# Shaping a nanobody against a STAS/SEC14 domain protein

A tryptophan sits on one of this target's helices, offering its broad ring to a binder in a site that also holds tyrosines and many charged side chains. The target is a STAS/SEC14 domain-containing protein from Hymenobacteraceae, possibly a single domain of it, and the binder is a nanobody. All structures and binding effects here are computed predictions, not measurements.

Target sequence: MRHIQLITTNYLKLEYNALDNYLYVEWFGALENEAIIQGYDQTLYYLKKEHCQKLLDNHLEVEGIWADLAEWFAQDWHIRAEKAGLQYHAVVYSKSHFSRLSTDKAIKMVQTGIVEGFETVHEAEGWLTNL

Starting nanobody: QVQLVETGGGLVQPGGSLRLSCAASGFIFKFALMGWARQVPGKGLEWVSYITVSGKTYYQSSVKGRFTISRDNAKSTVYLQMNSLKPEDTAVYYCARIPLYNGELYLYDPDTYWGQGTQVTVSS

Computed backbone of the complex, before any changes:
């Protein structure tokens, strides 16, 4: 599968899948709040630039707790992303137990958009491409 | 709805001081990068200073050493202390919530939120 690489850092990989028209973001490691905020705002920028309605948000390699940002994710970022055209947000749960709990809390707080959690990237991609 | 309200502008003599305040609402202030930009007559909008989520501060070279940005997360307020003011500092000053990507500030991004501005005039 061909992805167009947009951003690559030591904690974030952001790619655009032109074939299936979704944005792919992958996170790595224990992330501080500012890094998470910056990464999601970068994602929002490319959602708008590529006119994407679909996001594959891969948390598999996320470590540590980020639950302090769950309200921000749901009530700030996700509202802005939905206004910019995001319709379907597939999130792949972390292998880390505590990171998984943070992700699950954040997803469950989203009230206005479609956010679904998955165990694997393949399941998430399958959901996004069968919409 | 995001709201940013600037206060503290006015007329001041060269060498004088002013303190601008910006009261924010409608978003989680402590998780936002906040800044000040200005519209100088006859020029475009230029950034002045910003303060990060972690509290780090950055300044345009023309104001460094004279201006100080600060934030009070409990009051959802950002400040700009302007000392040693010069006639070339005359501008409308805007408070902003600004996206930051890899250390680069994006003033013209559609998701940048602006206040209505406050006039600062430095004149004899």
């Amino acid at each position: 599968m061909r992805h167009i690489q947009l951003i690559t850092t030591n904690y974030l990989k952001l790619e655009y899948n032109a074939l299936d028209n979704y944005l792919y973001v992958e996170w790595f490691g224990a992330l501080e709040n500012e890094a998470i905020i910056q990464g999601y705002d970068q994602t929002l920028y490319y959602l708008k630039k590529e006119h994407c309605q679909k996001l594959l948000d891969n948390h598999l390699e996320v470590e540590g707790i980020w639950a302090d940002l769950a309200e921000w994710f749901a009530q700030d970022w996700h509202i802005r992303a939905e206004k910019a055209g995001l319709q379907y947000h597939a999130v792949v749960y972390s292998k880390s137990h505590f990171s998984r709990l943070s992700t699950d809390k954040a997803i469950k707080m989203v009230q206005t958009g479609i956010v679904e959690g998955f165990e694997t990237v393949h399941e998430a991609e399958g959901w996004l491409t069968n919409l | 709805q995001v709201q940013l309200v600037e206060t503290g502008g006015g007329l001041v003599q060269p060498g004088g001081s002013l303190r601008l305040s910006c009261a924010a609402s409608g978003f989680i202030f402590k998780f936002a990068l906040m800044g000040w930009a200005r519209q100088v007559p006859g020029k475009g909008l230029e950034w002045v200073s910003y303060i990060t989520v972690s509290g780090k501060t950055y300044y345009q070279s023309s104001v460094k050493g004279r201006f100080t940005i600060s934030r009070d997360n409990a009051k959802s307020t950002v400040y700009l202390q302007m000392n040693s003011l010069k006639p070339e500092d005359t501008a409308v000053y805007y408070c902003a919530r600004i996206p930051l990507y890899n250390g680069e500030l994006y003033l013209y991004d559609p998701d940048t939120y602006w206040g209505q501005g406050t006039q600062v005039t430095v004149s004899s």

Numbering runs sequentially along each chain, without an antibody scheme. In the starting model, the nanobody's CDR1 loop lies against target Trp72, CDR2 meets target Glu34, and CDR3 reaches target Tyr45, Lys48 and Asp76. Every replacement is in the nanobody, and each mutant is compared with the reference, the best design so far.

1. What does N102F do in CDR3, where Asn102 only grazes target Gln38 and Gln42? Predicted affinity rises, and this mutant becomes the reference. Phe102 rests against target Ile7, Gln42, Tyr45 and Tyr46, while binder Tyr101 trades its packing on target Gln42 for hydrogen bonds to that residue and Lys48. Either the ring's nonpolar contact or its neighbour's new bonds could explain the gain.

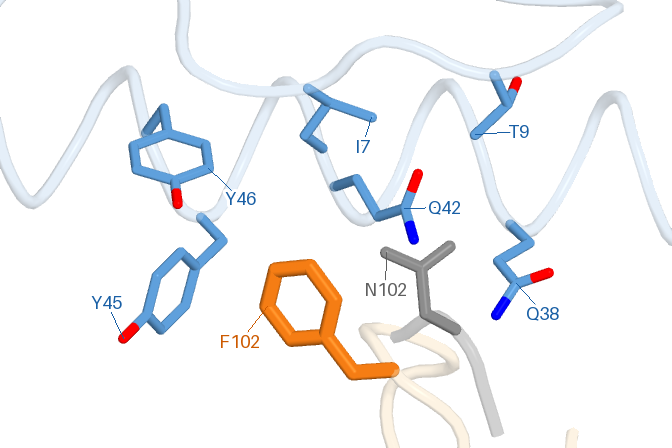
N102F, with the old side chain gray, the new one orange, and target residues including Ile7, Gln42, Tyr45 and Tyr46 blue. In every panel, a dashed line is a polar contact in that particular model; the text counts only contacts that most of the models share.

2. How does CDR2 take V53I+S54D? Val53 lies against target Glu34 and Ile37, and Ser54 hydrogen-bonds to that glutamate. The mutant ranks about the same, so the reference stays. Ile53 adds contact with target Asn33, but Asp54 gives up the hydrogen bonds and brings a negative charge near Glu34. The effects may cancel, or both may be small.

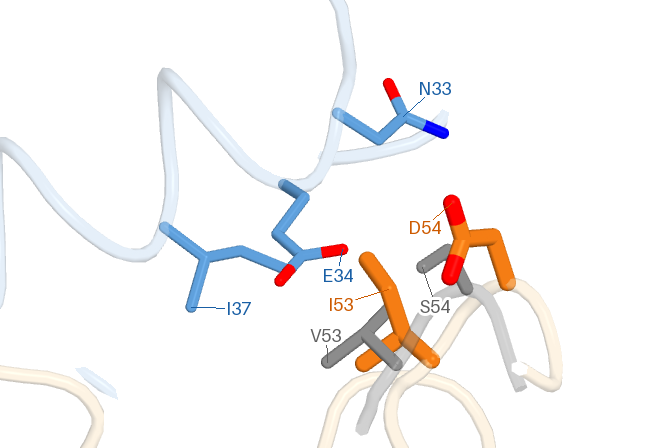
V53I+S54D beside target Asn33, Glu34 and Ile37.

3. What comes of P99F, at a CDR3 proline that just brushes target Asp41? This mutant is predicted to bind better and is carried forward. Phe99 leans on target Arg80, and binder Thr52 gains a hydrogen bond to target Glu34, although binder Tyr101 loses its recent hydrogen bonds. Aromatic rings pair well with arginine, which plausibly contributes.

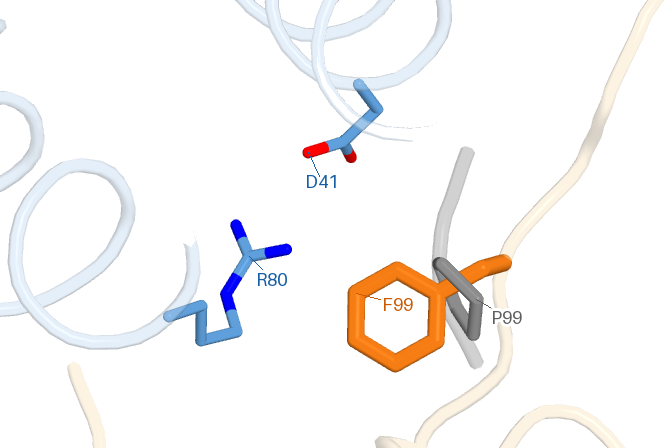
P99F with target Asp41 and Arg80.

4. How does T52H fare, given that Thr52 in CDR2 now hydrogen-bonds to target Glu34? It ranks worse and is dropped. His52 both bonds to and presses on the glutamate, but binder Val53 loses its contact there and binder Ser54 its backbone hydrogen bond. The bulkier ring seems to displace its neighbours.

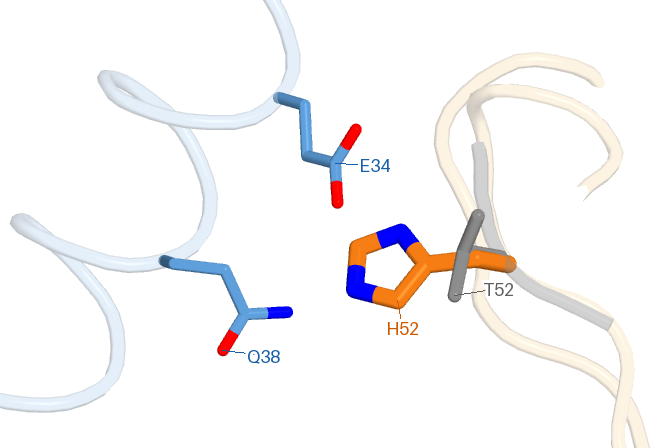
T52H near target Glu34 and Gln38.

5. What happens with F99Y+F102L in CDR3? Phe99 touches target Arg80, and Phe102 touches target Ile7, Tyr45 and Tyr46. Predicted affinity holds about level, leaving the reference in place. Tyr99 still meets the arginine, while Leu102 keeps the tyrosines, loses Ile7 and adds a backbone hydrogen bond to target Gln42. These related side chains apparently do much the same job.

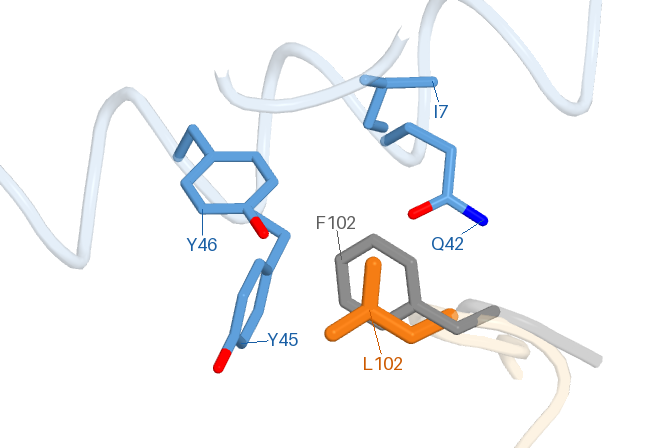
F102L among target Ile7, Gln42, Tyr45 and Tyr46.

6. What is the effect of F31Q, where Phe31 of CDR1 nestles among target Ile37, Leu69 and Trp72? The replacement is predicted to be harmful. Gln31 reaches the same residues, so the difference probably lies in chemistry: a polar amide is a poorer partner than a phenyl ring for this greasy patch.

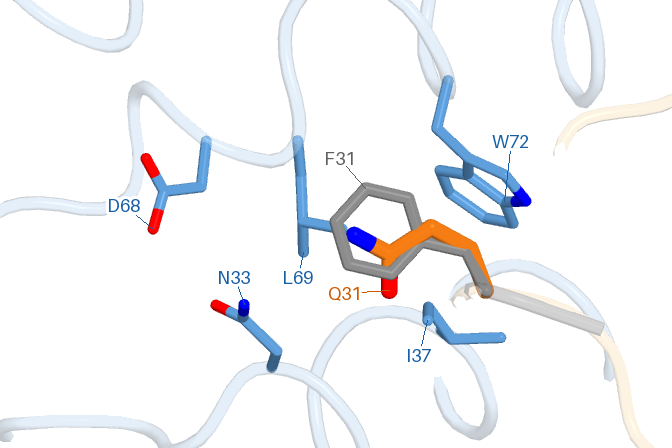
F31Q with target residues including Ile37, Leu69 and Trp72.

7. Where does F99S+P110F lead? In CDR3, Phe99 rests on target Arg80, and Pro110 hardly reaches target Lys48. Predicted affinity falls sharply. Ser99 has no lasting contact, although Phe110 settles against the lysine and binder Asp111 gains a salt bridge to target Arg80. Losing the ring at 99 is a plausible cause, but its effect cannot be separated from adding one at 110.

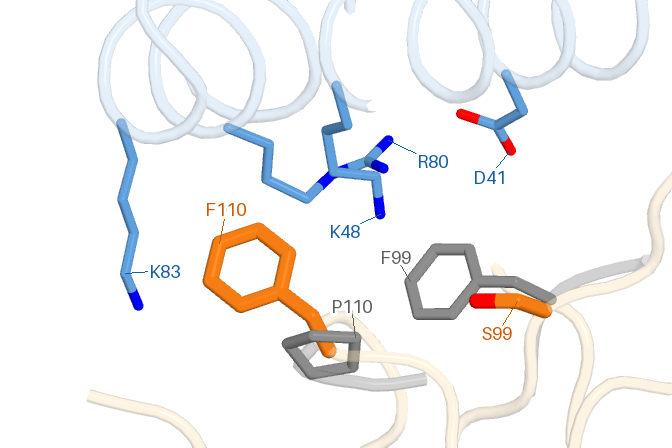
F99S+P110F with target Asp41, Lys48, Arg80 and Lys83.

8. What if F102N restores the original asparagine, removing the ring that lies on target Ile7, Tyr45 and Tyr46? The reversal is predicted to be roughly neutral, and the reference keeps Phe102. Asn102 makes only a backbone hydrogen bond to target Gln42. The ring thus looks dispensable now that Phe99 is present, though the contacts do not establish why.

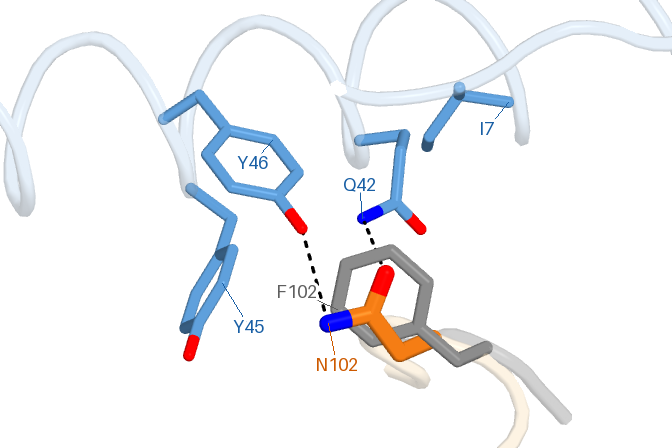
F102N beside target Ile7, Gln42, Tyr45 and Tyr46.

9. How does L33F+R97Y compare? Leu33 in CDR1 skims target Gln38, while Arg97 in CDR3 forms a salt bridge with target Asp76 near the like-charged target Arg80. The ranking hardly moves, and neither replacement is kept. Phe33 contacts target Glu34 and Gln38, Tyr97 hydrogen-bonds to Asp76, and binder Val53 gains a backbone bond to Glu34. New contacts and relief of repulsion may offset the lost salt bridge.

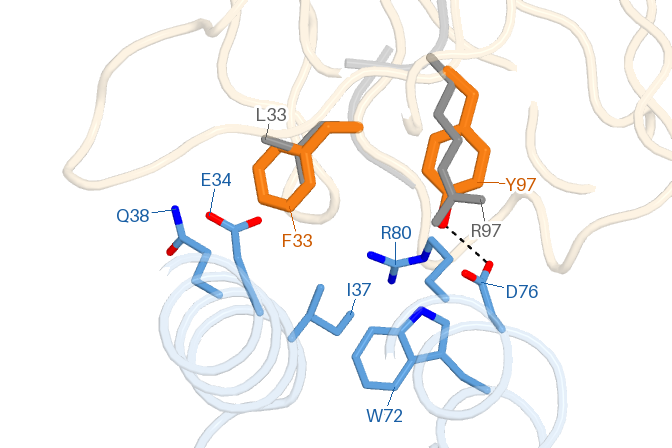
L33F+R97Y with target residues including Glu34, Gln38, Asp76 and Arg80.

10. What about L33Y+V53K, with Leu33 at the edge of target Gln38 and Val53 against target Glu34 and Ile37? The mutant is far inferior by the score. The model cannot place this nanobody reliably, so there are no contacts to explain the drop or to implicate one replacement over the other.

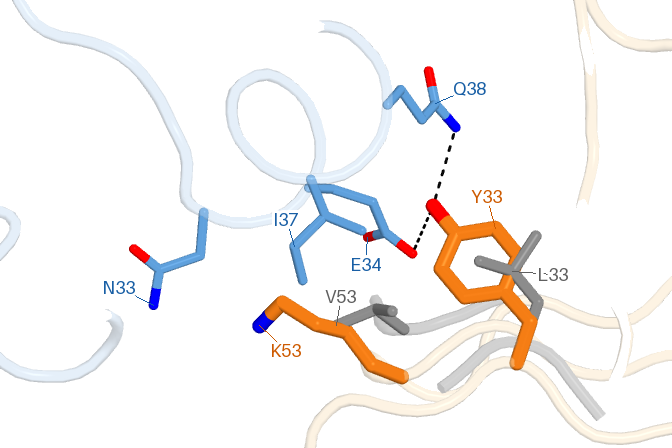
L33Y+V53K with target Asn33, Glu34, Ile37 and Gln38.

11. What does I28N do in CDR1, where Ile28 lies across target Glu71 and Trp72? The mutant is predicted to bind worse. Asn28 leaves both residues and makes only glancing contact with target Asp76. A small polar side chain probably cannot supply the nonpolar cover that isoleucine gives the tryptophan.

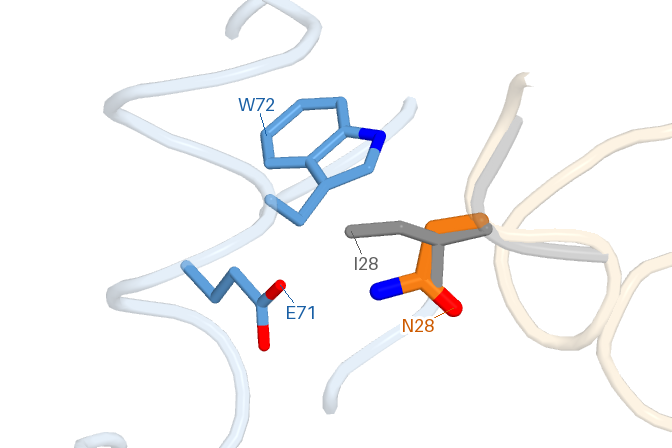
I28N next to target Glu71 and Trp72.

12. How does the interface respond to T52S, at the threonine that hydrogen-bonds to target Glu34? The replacement is predicted to be harmless but brings no gain, so Thr52 stays. Ser52 keeps the bond. Together with the histidine result, this suggests that a small hydroxyl suits the position and that threonine's methyl matters little.

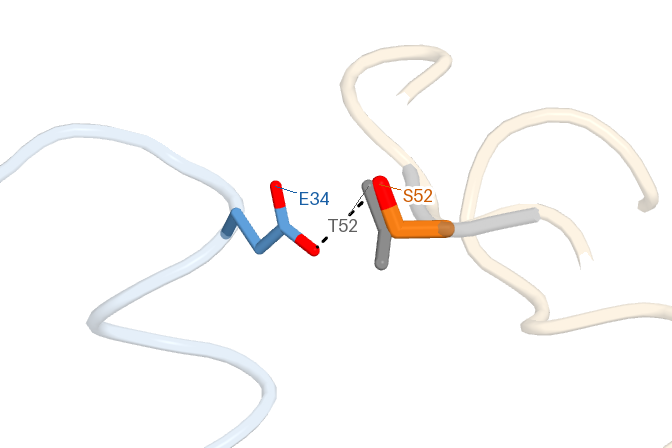
T52S beside target Glu34.

13. What follows from R97W+D109G in CDR3? Arg97 and Asp109 form salt bridges with target Asp76 and Lys48, respectively. The mutant ranks far worse, and no dependable bound arrangement emerges. Removing both charge pairs may be responsible, but tryptophan's bulk or glycine's flexibility could also disturb the loop.

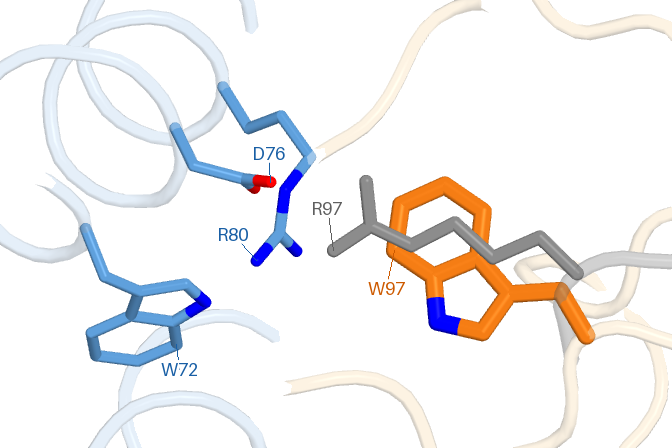
R97W with target Trp72, Asp76 and Arg80.

14. How does V53Q+R97E turn out, when Val53 contacts target Glu34 and Ile37 and Arg97 pairs with target Asp76? Predicted affinity falls steeply. The modelled complex is too uncertain to read contacts from. Glu97 might be repelled by the aspartate, although the polar replacement at 53 may share the blame.

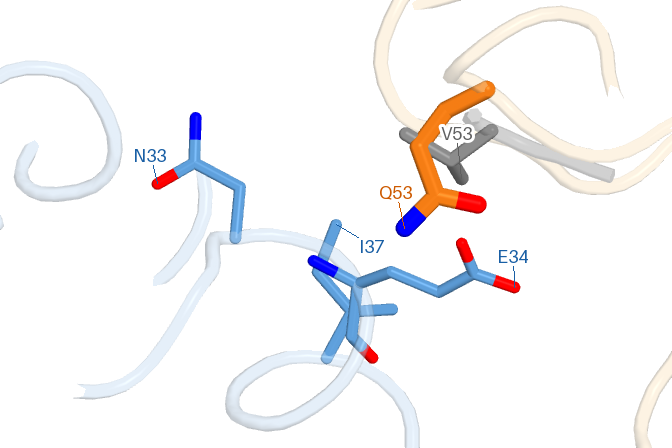
V53Q with target Asn33, Glu34 and Ile37.

15. What does I28Y bring to the spot where Ile28 meets target Glu71 and Trp72? It is inferior by the score. Tyr28 keeps those partners, reaches target Gln75 and Asp76, and hydrogen-bonds to Gln75, but binder Thr52 loses its bond to target Glu34. The larger ring may shift the nanobody enough to cost more than it adds.

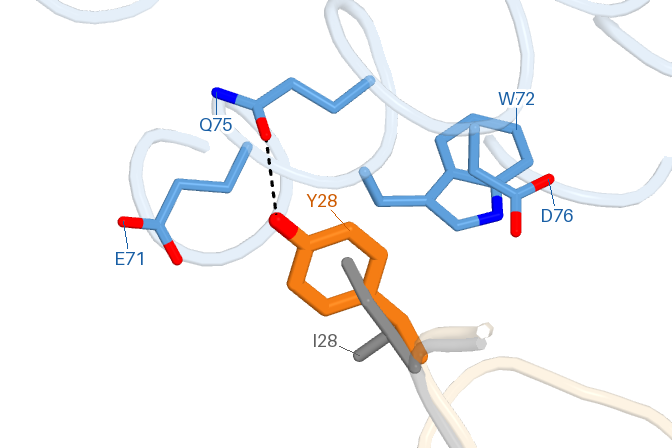
I28Y among target Glu71, Trp72, Gln75 and Asp76.

16. What results from L105V+P110D in CDR3? Leu105 has no consistent target contact, and Pro110 only grazes target Lys48. Predicted affinity rises, making this mutant the reference. Val105 likewise finds no steady partner, while Asp110 forms a salt bridge with the lysine. Binder Phe99 adds contact with target Asp41, and binder Phe102 a backbone hydrogen bond to target Gln42. The new charge pair is the likelier cause, but neither replacement is tested alone.

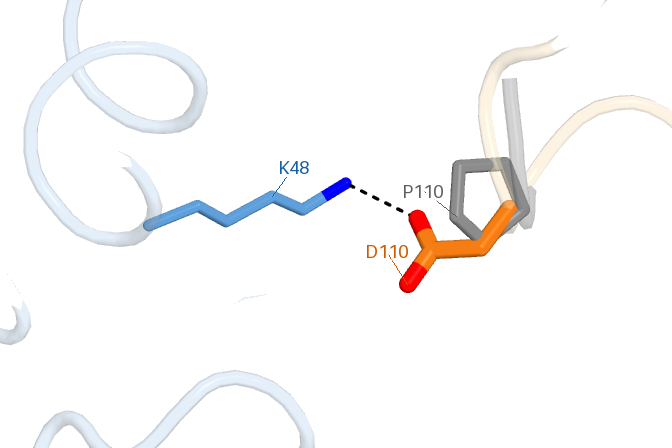
P110D beside target Lys48.

The best design overall carries P99F+N102F+L105V+P110D. It ranks far better than the starting nanobody, and its interface is modelled with confidence.

Final nanobody: QVQLVETGGGLVQPGGSLRLSCAASGFIFKFALMGWARQVPGKGLEWVSYITVSGKTYYQSSVKGRFTISRDNAKSTVYLQMNSLKPEDTAVYYCARIFLYFGEVYLYDDDTYWGQGTQVTVSS

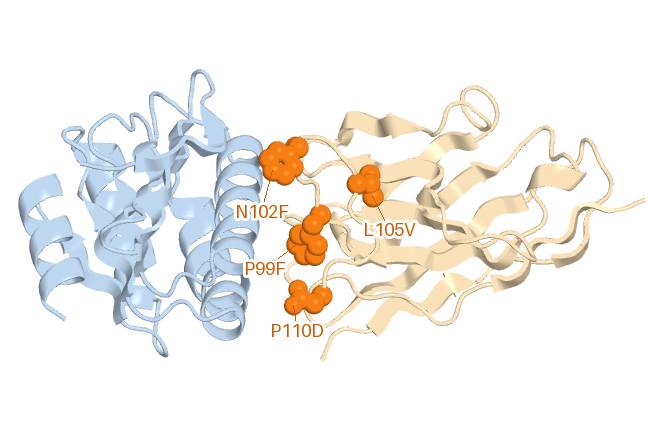
The whole final complex, with the target pale blue, the binder pale orange and the side chains that differ from the start as orange spheres.

Against this target, the predictions favor nonpolar cover around Trp72, supplied by binder Ile28 and Phe31. At target Glu34 they favor a compact CDR2, with a small hydroxyl side chain at 52, supported in the best design by Val53 and Ser54. In CDR3 they favor an aromatic ring at 99 against target Arg80, whereas position 102 accepts phenylalanine, leucine or asparagine once that ring is present. Binder position 97 appears to need a partner for target Asp76, such as arginine or perhaps tyrosine. Aspartates at binder positions 109 to 111 complement target Lys48, with Asp111 also reaching target Lys83.

The predictions argue against polar amides at binder positions 28 and 31, and against bulky rings at 28 and 52, even when these add contacts. The largest predicted losses come from paired replacements, so those warnings apply to the pairs: avoid removing the ring at 99 while adding one at 110, combining Tyr33 with Lys53 or Gln53 with Glu97, and giving up the salt bridges at 97 and 109 together.